# An antibody Fv against a Halobacillus WYL domain-containing protein

The binder covered a surface of the Halobacillus WYL domain-containing protein made mostly of strands and their connecting loops, with hydrophobic side chains among polar and charged ones. The structures and outcomes described here were all computed, and none was tested experimentally.

Target sequence: MSDLMVRAKEEKAKIEIIYMSGQGTLTQRMIRVIAIRDTYILAYCFNRKEVRAFHTENILSAFPITNSRGVGA

Starting heavy (VH) and light (VL) chains: VH: QVQLQQSGAELVKPGASVKLSCTPSGFTSNRRLFQWVKQRPEQGLEWIGRILSFHGITKYDPKFQGKATITADTSSNTAYLQLSSLTSEDTAVYYCASLPITTSDTINRQYWGQGTTVTVSS VL: DIEMTQSPSSLGVSVGEKVTMSCKSSQNLLNSDGGRVALAWYQQKPGQSPKLLIYWGSTRYSGVPDRFTGTGSGTDFTLTISSVKAEDLAVYYCQQANAKSVTFGAGTKLELK

The predicted pose of the binder on its target:
Amino acid sequence: MSDLMVRAKEEKAKIEIIYMSGQGTLTQRMIRVIAIRDTYILAYCFNRKEVRAFHTENILSAFPITNSRGVGA
Amino acid sequence: QVQLQQSGAELVKPGASVKLSCTPSGFTSNRRLFQWVKQRPEQGLEWIGRILSFHGITKYDPKFQGKATITADTSSNTAYLQLSSLTSEDTAVYYCASLPITTSDTINRQYWGQGTTVTVSS
Amino acid sequence: DIEMTQSPSSLGVSVGEKVTMSCKSSQNLLNSDGGRVALAWYQQKPGQSPKLLIYWGSTRYSGVPDRFTGTGSGTDFTLTISSVKAEDLAVYYCQQANAKSVTFGAGTKLELK
Repeated sequence: MSDLMVRAKEEKAKIEIIYMSGQGTLTQRMIRVIAIRDTYILAYCFNRKEVRAFHTENILSAFPITNSRGVGA
Repeated sequence: QVQLQQSGAELVKPGASVKLSCTPSGFTSNRRLFQWVKQRPEQGLEWIGRILSFHGITKYDPKFQGKATITADTSSNTAYLQLSSLTSEDTAVYYCASLPITTSDTINRQYWGQGTTVTVSS
Repeated sequence: DIEMTQSPSSLGVSVGEKVTMSCKSSQNLLNSDGGRVALAWYQQKPGQSPKLLIYWGSTRYSGVPDRFTGTGSGTDFTLTISSVKAEDLAVYYCQQANAKSVTFGAGTKLELK
């Protein structure tokens, strides 16, 4: 569980994750973290417009949302 | 149709470094995962690591920490594998593999390069 | 780290035979993304790059013939070829992948008797 997830939940910030749902599927998701659980995070997914569980073992990376490209957290 | 073009065979001396390249052709997305896999002669597949090319984020198998450096150039959509301090144990075929990163839950095609042979000889 | 153990290391077959091969993981691979199994099978023919056959434990990749079947759950997995063809002579690797690591088994070589 990354420090970014905890800060994003506390600040109600939008973040980007790269999510692997199998060896053949990688997606970029824009989310707002609602809760951090033992094996997953509960988050609103802006791409799907729904609350969804994202299993921690499937999150390859997470990034803050910025206005300029190439500026990372 | 997407294909991964890997750089040509390398014959190098012990102690040197080599930098291999992997460039997709036939598509426009620059948001990809690239992976590198090693295969010694008559041996199995070993995962070296990966890069999320747009973000520049890497992950390595601990066995290759300090040996391998994976980079990407998003403008040319090319991934690189640099191997340092070469020994005979680095003699192998090196494959790249790639997946696009999309915004949908559709199944993505996995692509593999043809492999690059690196031979380390005294 | 997750270890992947394949058996047998090699297997002699005749065309038309049914064959099975085993892959065991040191950790449970169930619970990837809604109960899916984070296990794949790859085929590698001599002189060629690996080719994905099966992902999520049992799902055939696009273009893979239905004679290839992946089964199993948890830590024990099986690849079955219902009727071997000459073009199936290859080395078969299982693989796990998650955010922390990717691990291949040592492979099972399928060769002609």

Numbering runs sequentially along each chain, and binder residues are marked heavy or light. At the start, the heavy chain lay against target Ile18, Leu26 and Phe63 and formed salt bridges at either side, while the light chain met the loop around target Gln23.

## 1. Light Ala38Ser

Light Ala38, in CDR-L1, only grazed target Gln23. With serine in its place, binding was predicted to be better than at the start, and the swap was kept.

The serine made no steady contact. Hydrogen bonds appeared from light Ser32 to target Asn58 and from light Trp56 to the target Gln23 backbone, although other contacts were lost. The benefit may have been indirect.

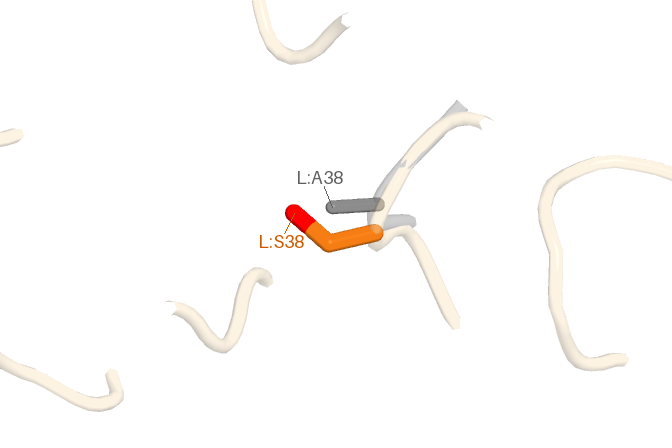
Light Ala38Ser, with no target residue near enough to draw; close-ups show the old side chain in gray, the new in orange and target residues in blue. Dashes in these pictures mark polar contacts in a single prediction; a bond that most other predictions lack is treated as absent in the text.

## 2. Light Gly34His

Light Gly34 brushed target Gly22. With histidine there, the modelled complex seemed more loosely bound than with the best design so far.

The histidine packed against target Ser21, but light Ser32 lost its bond to target Asn58. The loop may have needed glycine's backbone freedom.

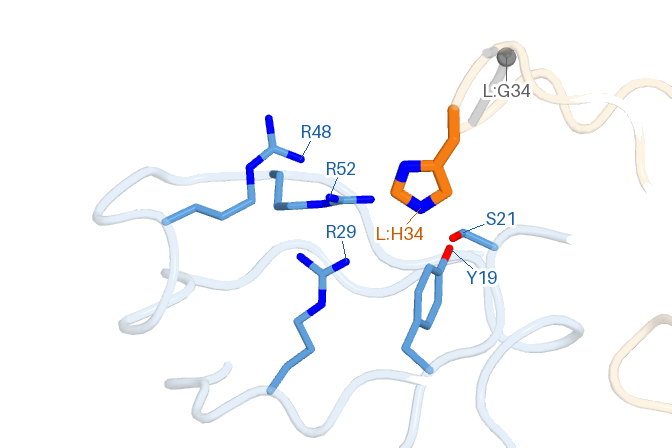
Light Gly34His, with target Tyr19, Ser21, Arg29, Arg48 and Arg52.

## 3. Heavy Thr102Ser, heavy Thr103Phe and light Trp56Val

Heavy Thr102 bonded backbone to backbone with target Gln28, which heavy Thr103 skimmed. Light Trp56 lay against target Gln23 through Thr25 and hydrogen-bonded to that stretch's backbone. The binder bearing these swaps was predicted to stick less well.

Heavy Ser102 kept the backbone bond and heavy Phe103 rested on target Gln28, but light Val56 hardly reached the target. Losing tryptophan's broad ring and hydrogen-bond donor was a plausible cost, though not an isolated one.

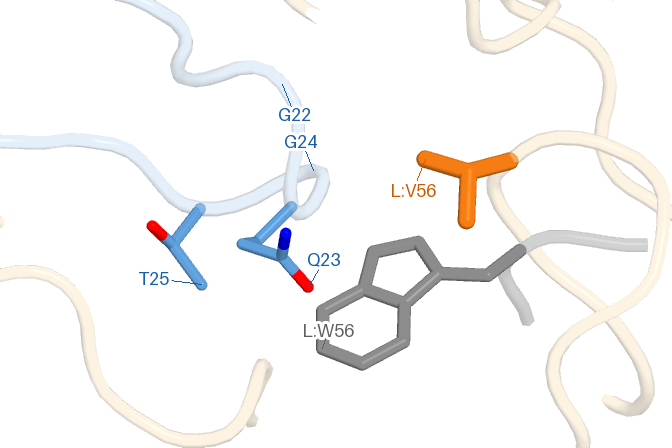
Light Trp56Val, with target Gly22, Gln23, Gly24 and Thr25.

## 4. Light Arg36Lys

Light Arg36 packed against target Gln23 and shared a backbone bond with target Gly22. Lysine yielded a binder expected to grip less firmly than the best design so far.

It held no steady contact. Since the charge was unchanged, arginine's reach and flat end group probably mattered.

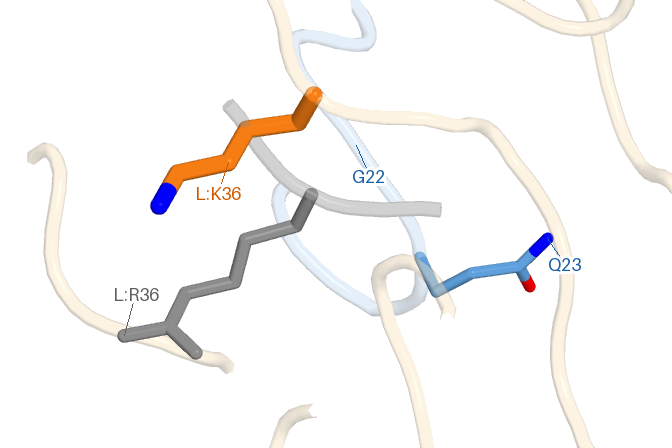
Light Arg36Lys, with target Gly22 and Gln23.

## 5. Heavy Ile107Leu and light Ala99Gly

Heavy Ile107 barely met target Thr25, while light Ala99 sat against target Asn58 and Leu60. The computed outcome was a likely looser binder.

Heavy Leu107 packed against target Gly24, but light Gly99 had no lasting contact. Removing alanine's methyl group may have cost more than leucine supplied.

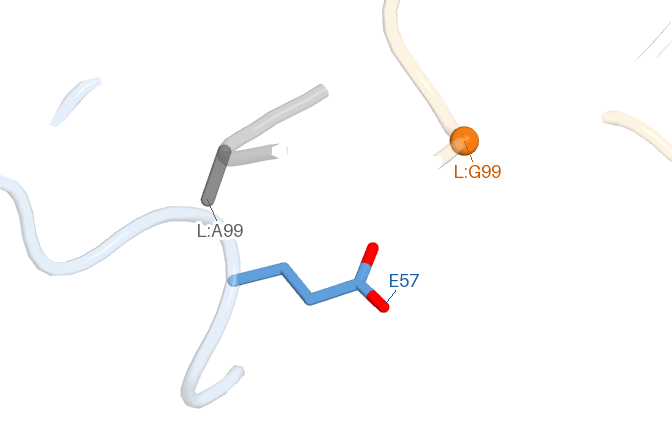
Light Ala99Gly, with target Glu57.

## 6. Heavy Ile101Leu, light Arg36Gln and light Ala99Glu

Heavy Ile101 rested on target Ile18, Leu26 and Thr27. Light Arg36 held target Gly22 and Gln23, and light Ala99 touched target Asn58 and Leu60. The prediction was a large loss of affinity.

The binder could not be placed reliably, so no new contacts could be read. Three contacting positions had changed together, and none could be blamed alone.

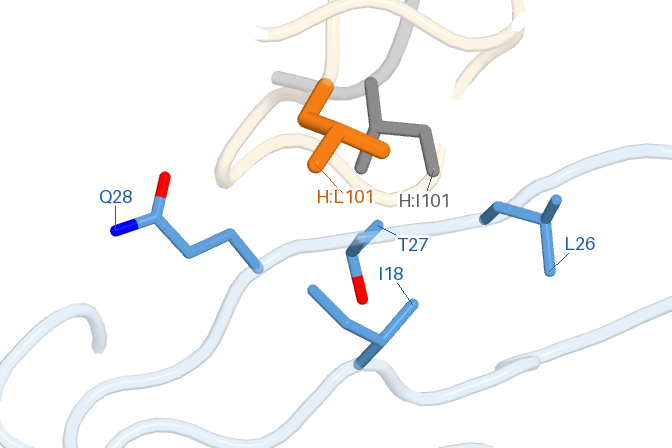
Heavy Ile101Leu, with target Ile18, Leu26, Thr27 and Gln28.

## 7. Heavy Phe54Arg, heavy Asp105Glu and light Ala97Gln

Heavy Phe54 packed against target Ile18. Heavy Asp105 formed salt bridges with target Arg29 and Arg48 and hydrogen bonds with target Ser21 and Thr25. Light Ala97 grazed target Met20. With these swaps, predicted binding was better than for the best design so far, and all three were carried forward.

Heavy Glu105 kept the salt bridges without the hydrogen bonds. Heavy Arg54 just reached target Glu16, and light Gln97 brushed target Met20 and Gly24. A positive charge near an acid and a longer acid among arginines may have helped, but the contacts did not clearly explain the gain.

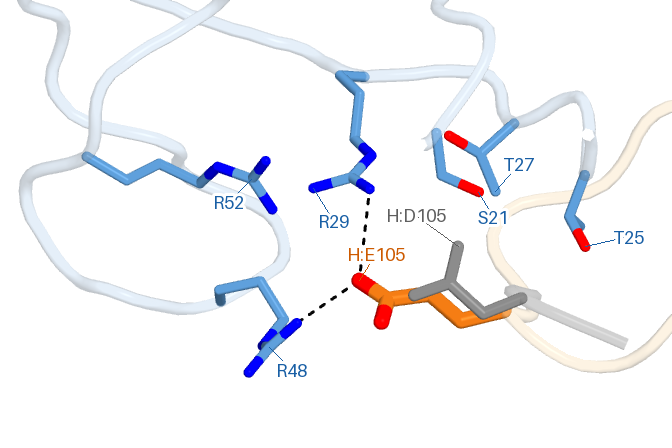
Heavy Asp105Glu, with target Ser21, Thr25, Thr27, Arg29, Arg48 and Arg52.

## 8. Heavy Leu52Asp, heavy Leu99Phe and light Asn98Tyr

Heavy Leu52 covered target Ile18 and Leu60. Heavy Leu99 and light Asn98 lightly touched target Leu26 and Met20, respectively. With the swaps, the modelled complex seemed more loosely bound.

Heavy Phe99 packed against target Leu26, and light Tyr98 against target Glu57. Heavy Asp52 hydrogen-bonded to target Ser61 but put a negative charge on a hydrophobic patch near target Glu16, a likely source of repulsion. Heavy Arg31 also lost its salt bridge to that glutamate, with heavy Arg32 taking over.

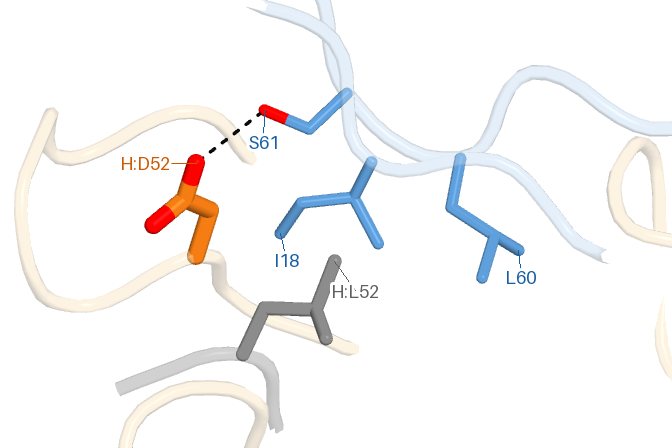
Heavy Leu52Asp, with target Ile18, Leu60 and Ser61.

## 9. Heavy Ile57Val, heavy Glu105Tyr and light Asn31His

Heavy Ile57 lay on target Phe63, and heavy Glu105 paired with target Arg29 and Arg48. Light Asn31 touched target Gly22 and bonded to target Asn58. The resulting binder was predicted to stick less well than the best design so far.

Heavy Val57 still reached target Phe63, and light His31 added bonds to the target backbone. Heavy Tyr105 packed against both arginines and hydrogen-bonded to one, but could not form salt bridges, which may have outweighed the additions.

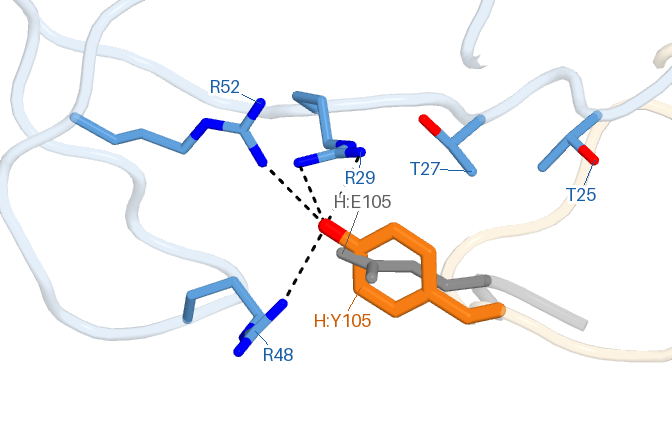
Heavy Glu105Tyr, with target Thr25, Thr27, Arg29, Arg48 and Arg52.

## 10. Heavy Thr103Tyr and light Gln97Ser

Heavy Thr103 skimmed target Thr27, Gln28 and Asn47, while light Gln97 brushed target Met20 and Gly24. The swaps yielded a binder expected to grip far less firmly.

Heavy Tyr103 packed against and bonded to target Gln28, and the light Ser97 backbone bonded to target Gln23. These contacts did not explain the drop. As in step 3, a ring at heavy 103 accompanied a predicted loss, but neither was tried alone.

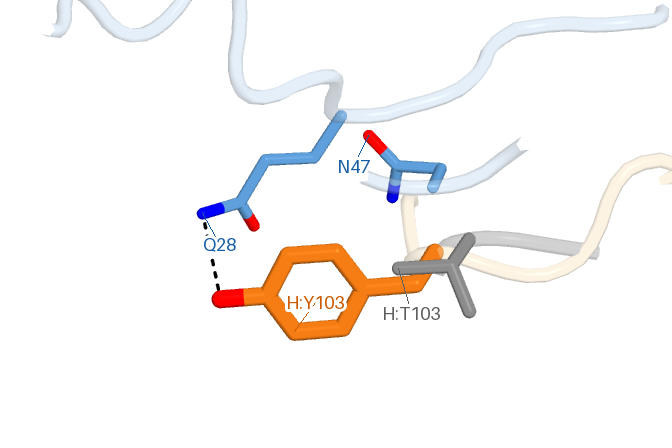
Heavy Thr103Tyr, with target Gln28 and Asn47.

## 11. Heavy Thr102Lys

Heavy Thr102 met target Gln28 through its backbone. The lysine variant was computed to be likely looser than the best design so far.

The backbone bond survived, while light Arg36 lost its packing against target Gln23. Threonine's branched side chain, which serine also lacked, may have helped keep the loop extended.

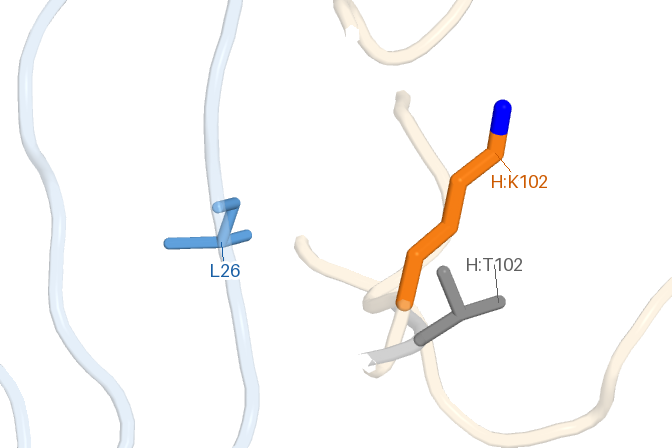
Heavy Thr102Lys, with target Leu26.

## 12. Heavy Gln110Asp

Heavy Gln110, in CDR-H3, had no steady target contact. The predicted outcome for aspartate was a loss of affinity.

It made no steady contact either, and small shifts in the light chain offered no clear explanation.

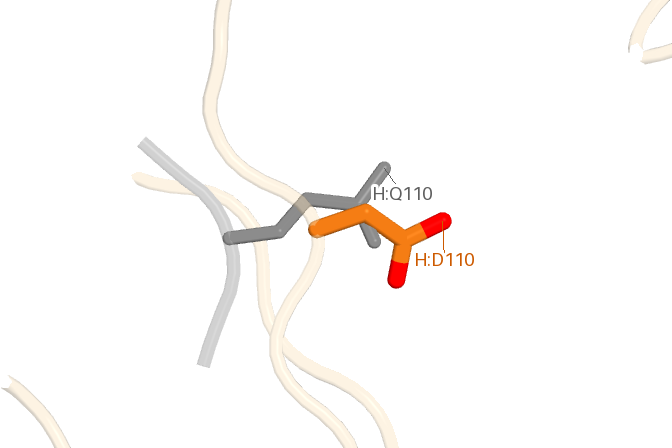
Heavy Gln110Asp, with no target residue near enough to draw.

## 13. Heavy Ile101Leu and light Ser38Gly

Heavy Ile101 spanned target Ile18, Leu26, Thr27 and Gln28, while light Ser38 grazed target Gly22. With both swaps, binding was predicted to be far poorer.

Heavy Leu101 kept only target Ile18 and Leu26, and light Gly38 barely met target Gln23. Heavy Arg31 lost its salt bridge to target Glu16. Together with step 6, this suggested that isoleucine's shape mattered, although Ile101Leu was never isolated.

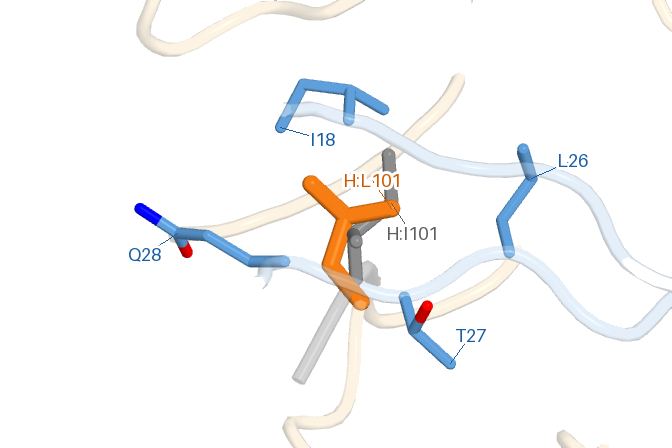
Heavy Ile101Leu, with target Ile18, Leu26, Thr27 and Gln28.

## 14. Heavy Pro100Lys and light Asn98Ser

Heavy Pro100 had no steady contact, and light Asn98 grazed target Met20. With these swaps, the modelled complex seemed more tightly bound than with the best design so far, and both were kept.

Neither new residue added a contact. Heavy Glu105 took over a salt bridge to target Arg52 from light Asp33, light Ser38 packed against target Gln23, and light Trp56 bonded to target Thr25. The loops may have settled differently, though neither swap could be credited separately.

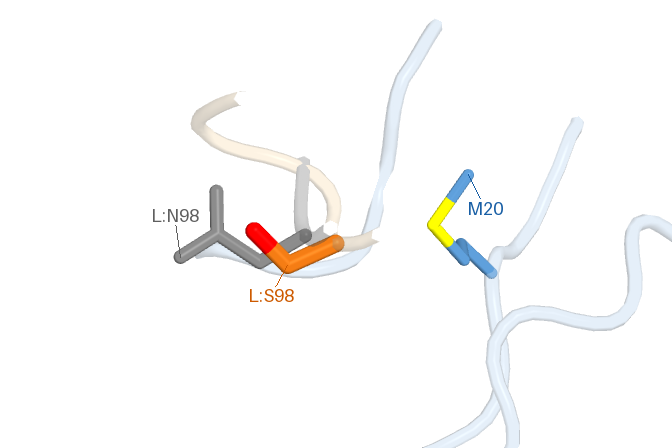
Light Asn98Ser, with target Met20.

## 15. Heavy Thr102Lys

In the updated design, heavy Thr102 still bonded to the target Gln28 backbone. The binder bearing lysine was predicted to stick less well than the best design so far.

That bond again survived, but the new contacts of light Ser38 and Trp56 disappeared. As in step 11, the cost seemed indirect.

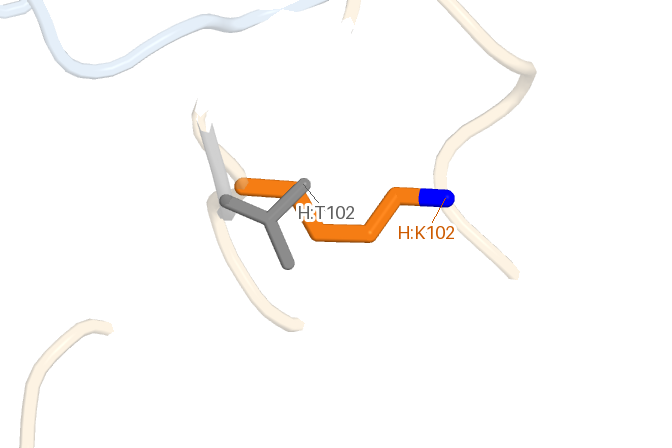
Heavy Thr102Lys, with no target residue near enough to draw.

## The resulting design

The best design came from step 14 and carried heavy Phe54Arg, Pro100Lys and Asp105Glu with light Ala38Ser, Ala97Gln and Asn98Ser. It was predicted to bind far better than the start, with moderate confidence in the modelled interface.

Final sequences: VH: QVQLQQSGAELVKPGASVKLSCTPSGFTSNRRLFQWVKQRPEQGLEWIGRILSRHGITKYDPKFQGKATITADTSSNTAYLQLSSLTSEDTAVYYCASLKITTSETINRQYWGQGTTVTVSS VL: DIEMTQSPSSLGVSVGEKVTMSCKSSQNLLNSDGGRVSLAWYQQKPGQSPKLLIYWGSTRYSGVPDRFTGTGSGTDFTLTISSVKAEDLAVYYCQQQSAKSVTFGAGTKLELK

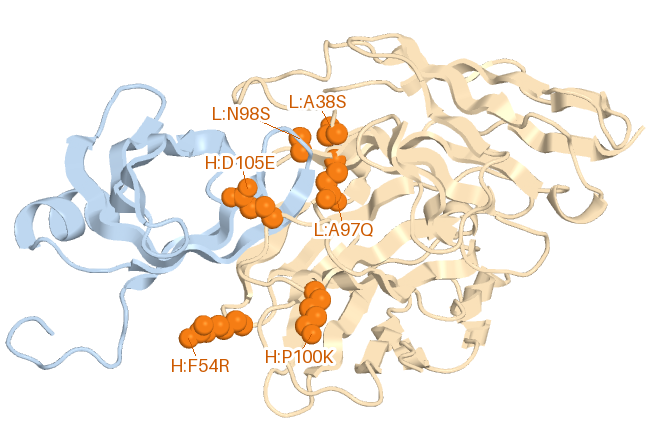
The final complex, with the target in pale blue, the binder in pale orange and side chains that differ from the start as orange spheres.

## What the target wants

The predictions favored hydrophobic cover for target Ile18, Leu26, Leu60 and Phe63, supplied by heavy Leu33, Leu52, Ile57, Leu99 and Ile101. Beside these, heavy Thr102 and Asn108 bonded to the target's strand backbone. Charges were complementary: heavy Glu105 faced target Arg29, Arg48 and Arg52, heavy Arg31 and Arg54 faced target Glu16, and light Lys100 faced target Glu57.

Around target Gln23, the predictions favored the large side chains of light Arg36 and Trp56, with a small serine at light 38 and glycine at light 34. Polar light Ser32 and Asp33 bonded to target Asn58.

Single swaps argued against lysine at heavy 102 or light 36, histidine at light 34 and aspartate at heavy 110. Combined swaps argued, less certainly, against leucine at heavy 101, an acid at heavy 52, rings at heavy 103, losing the charge at heavy 105 and replacing light Ala99. Added contacts alone were a poor guide to predicted binding.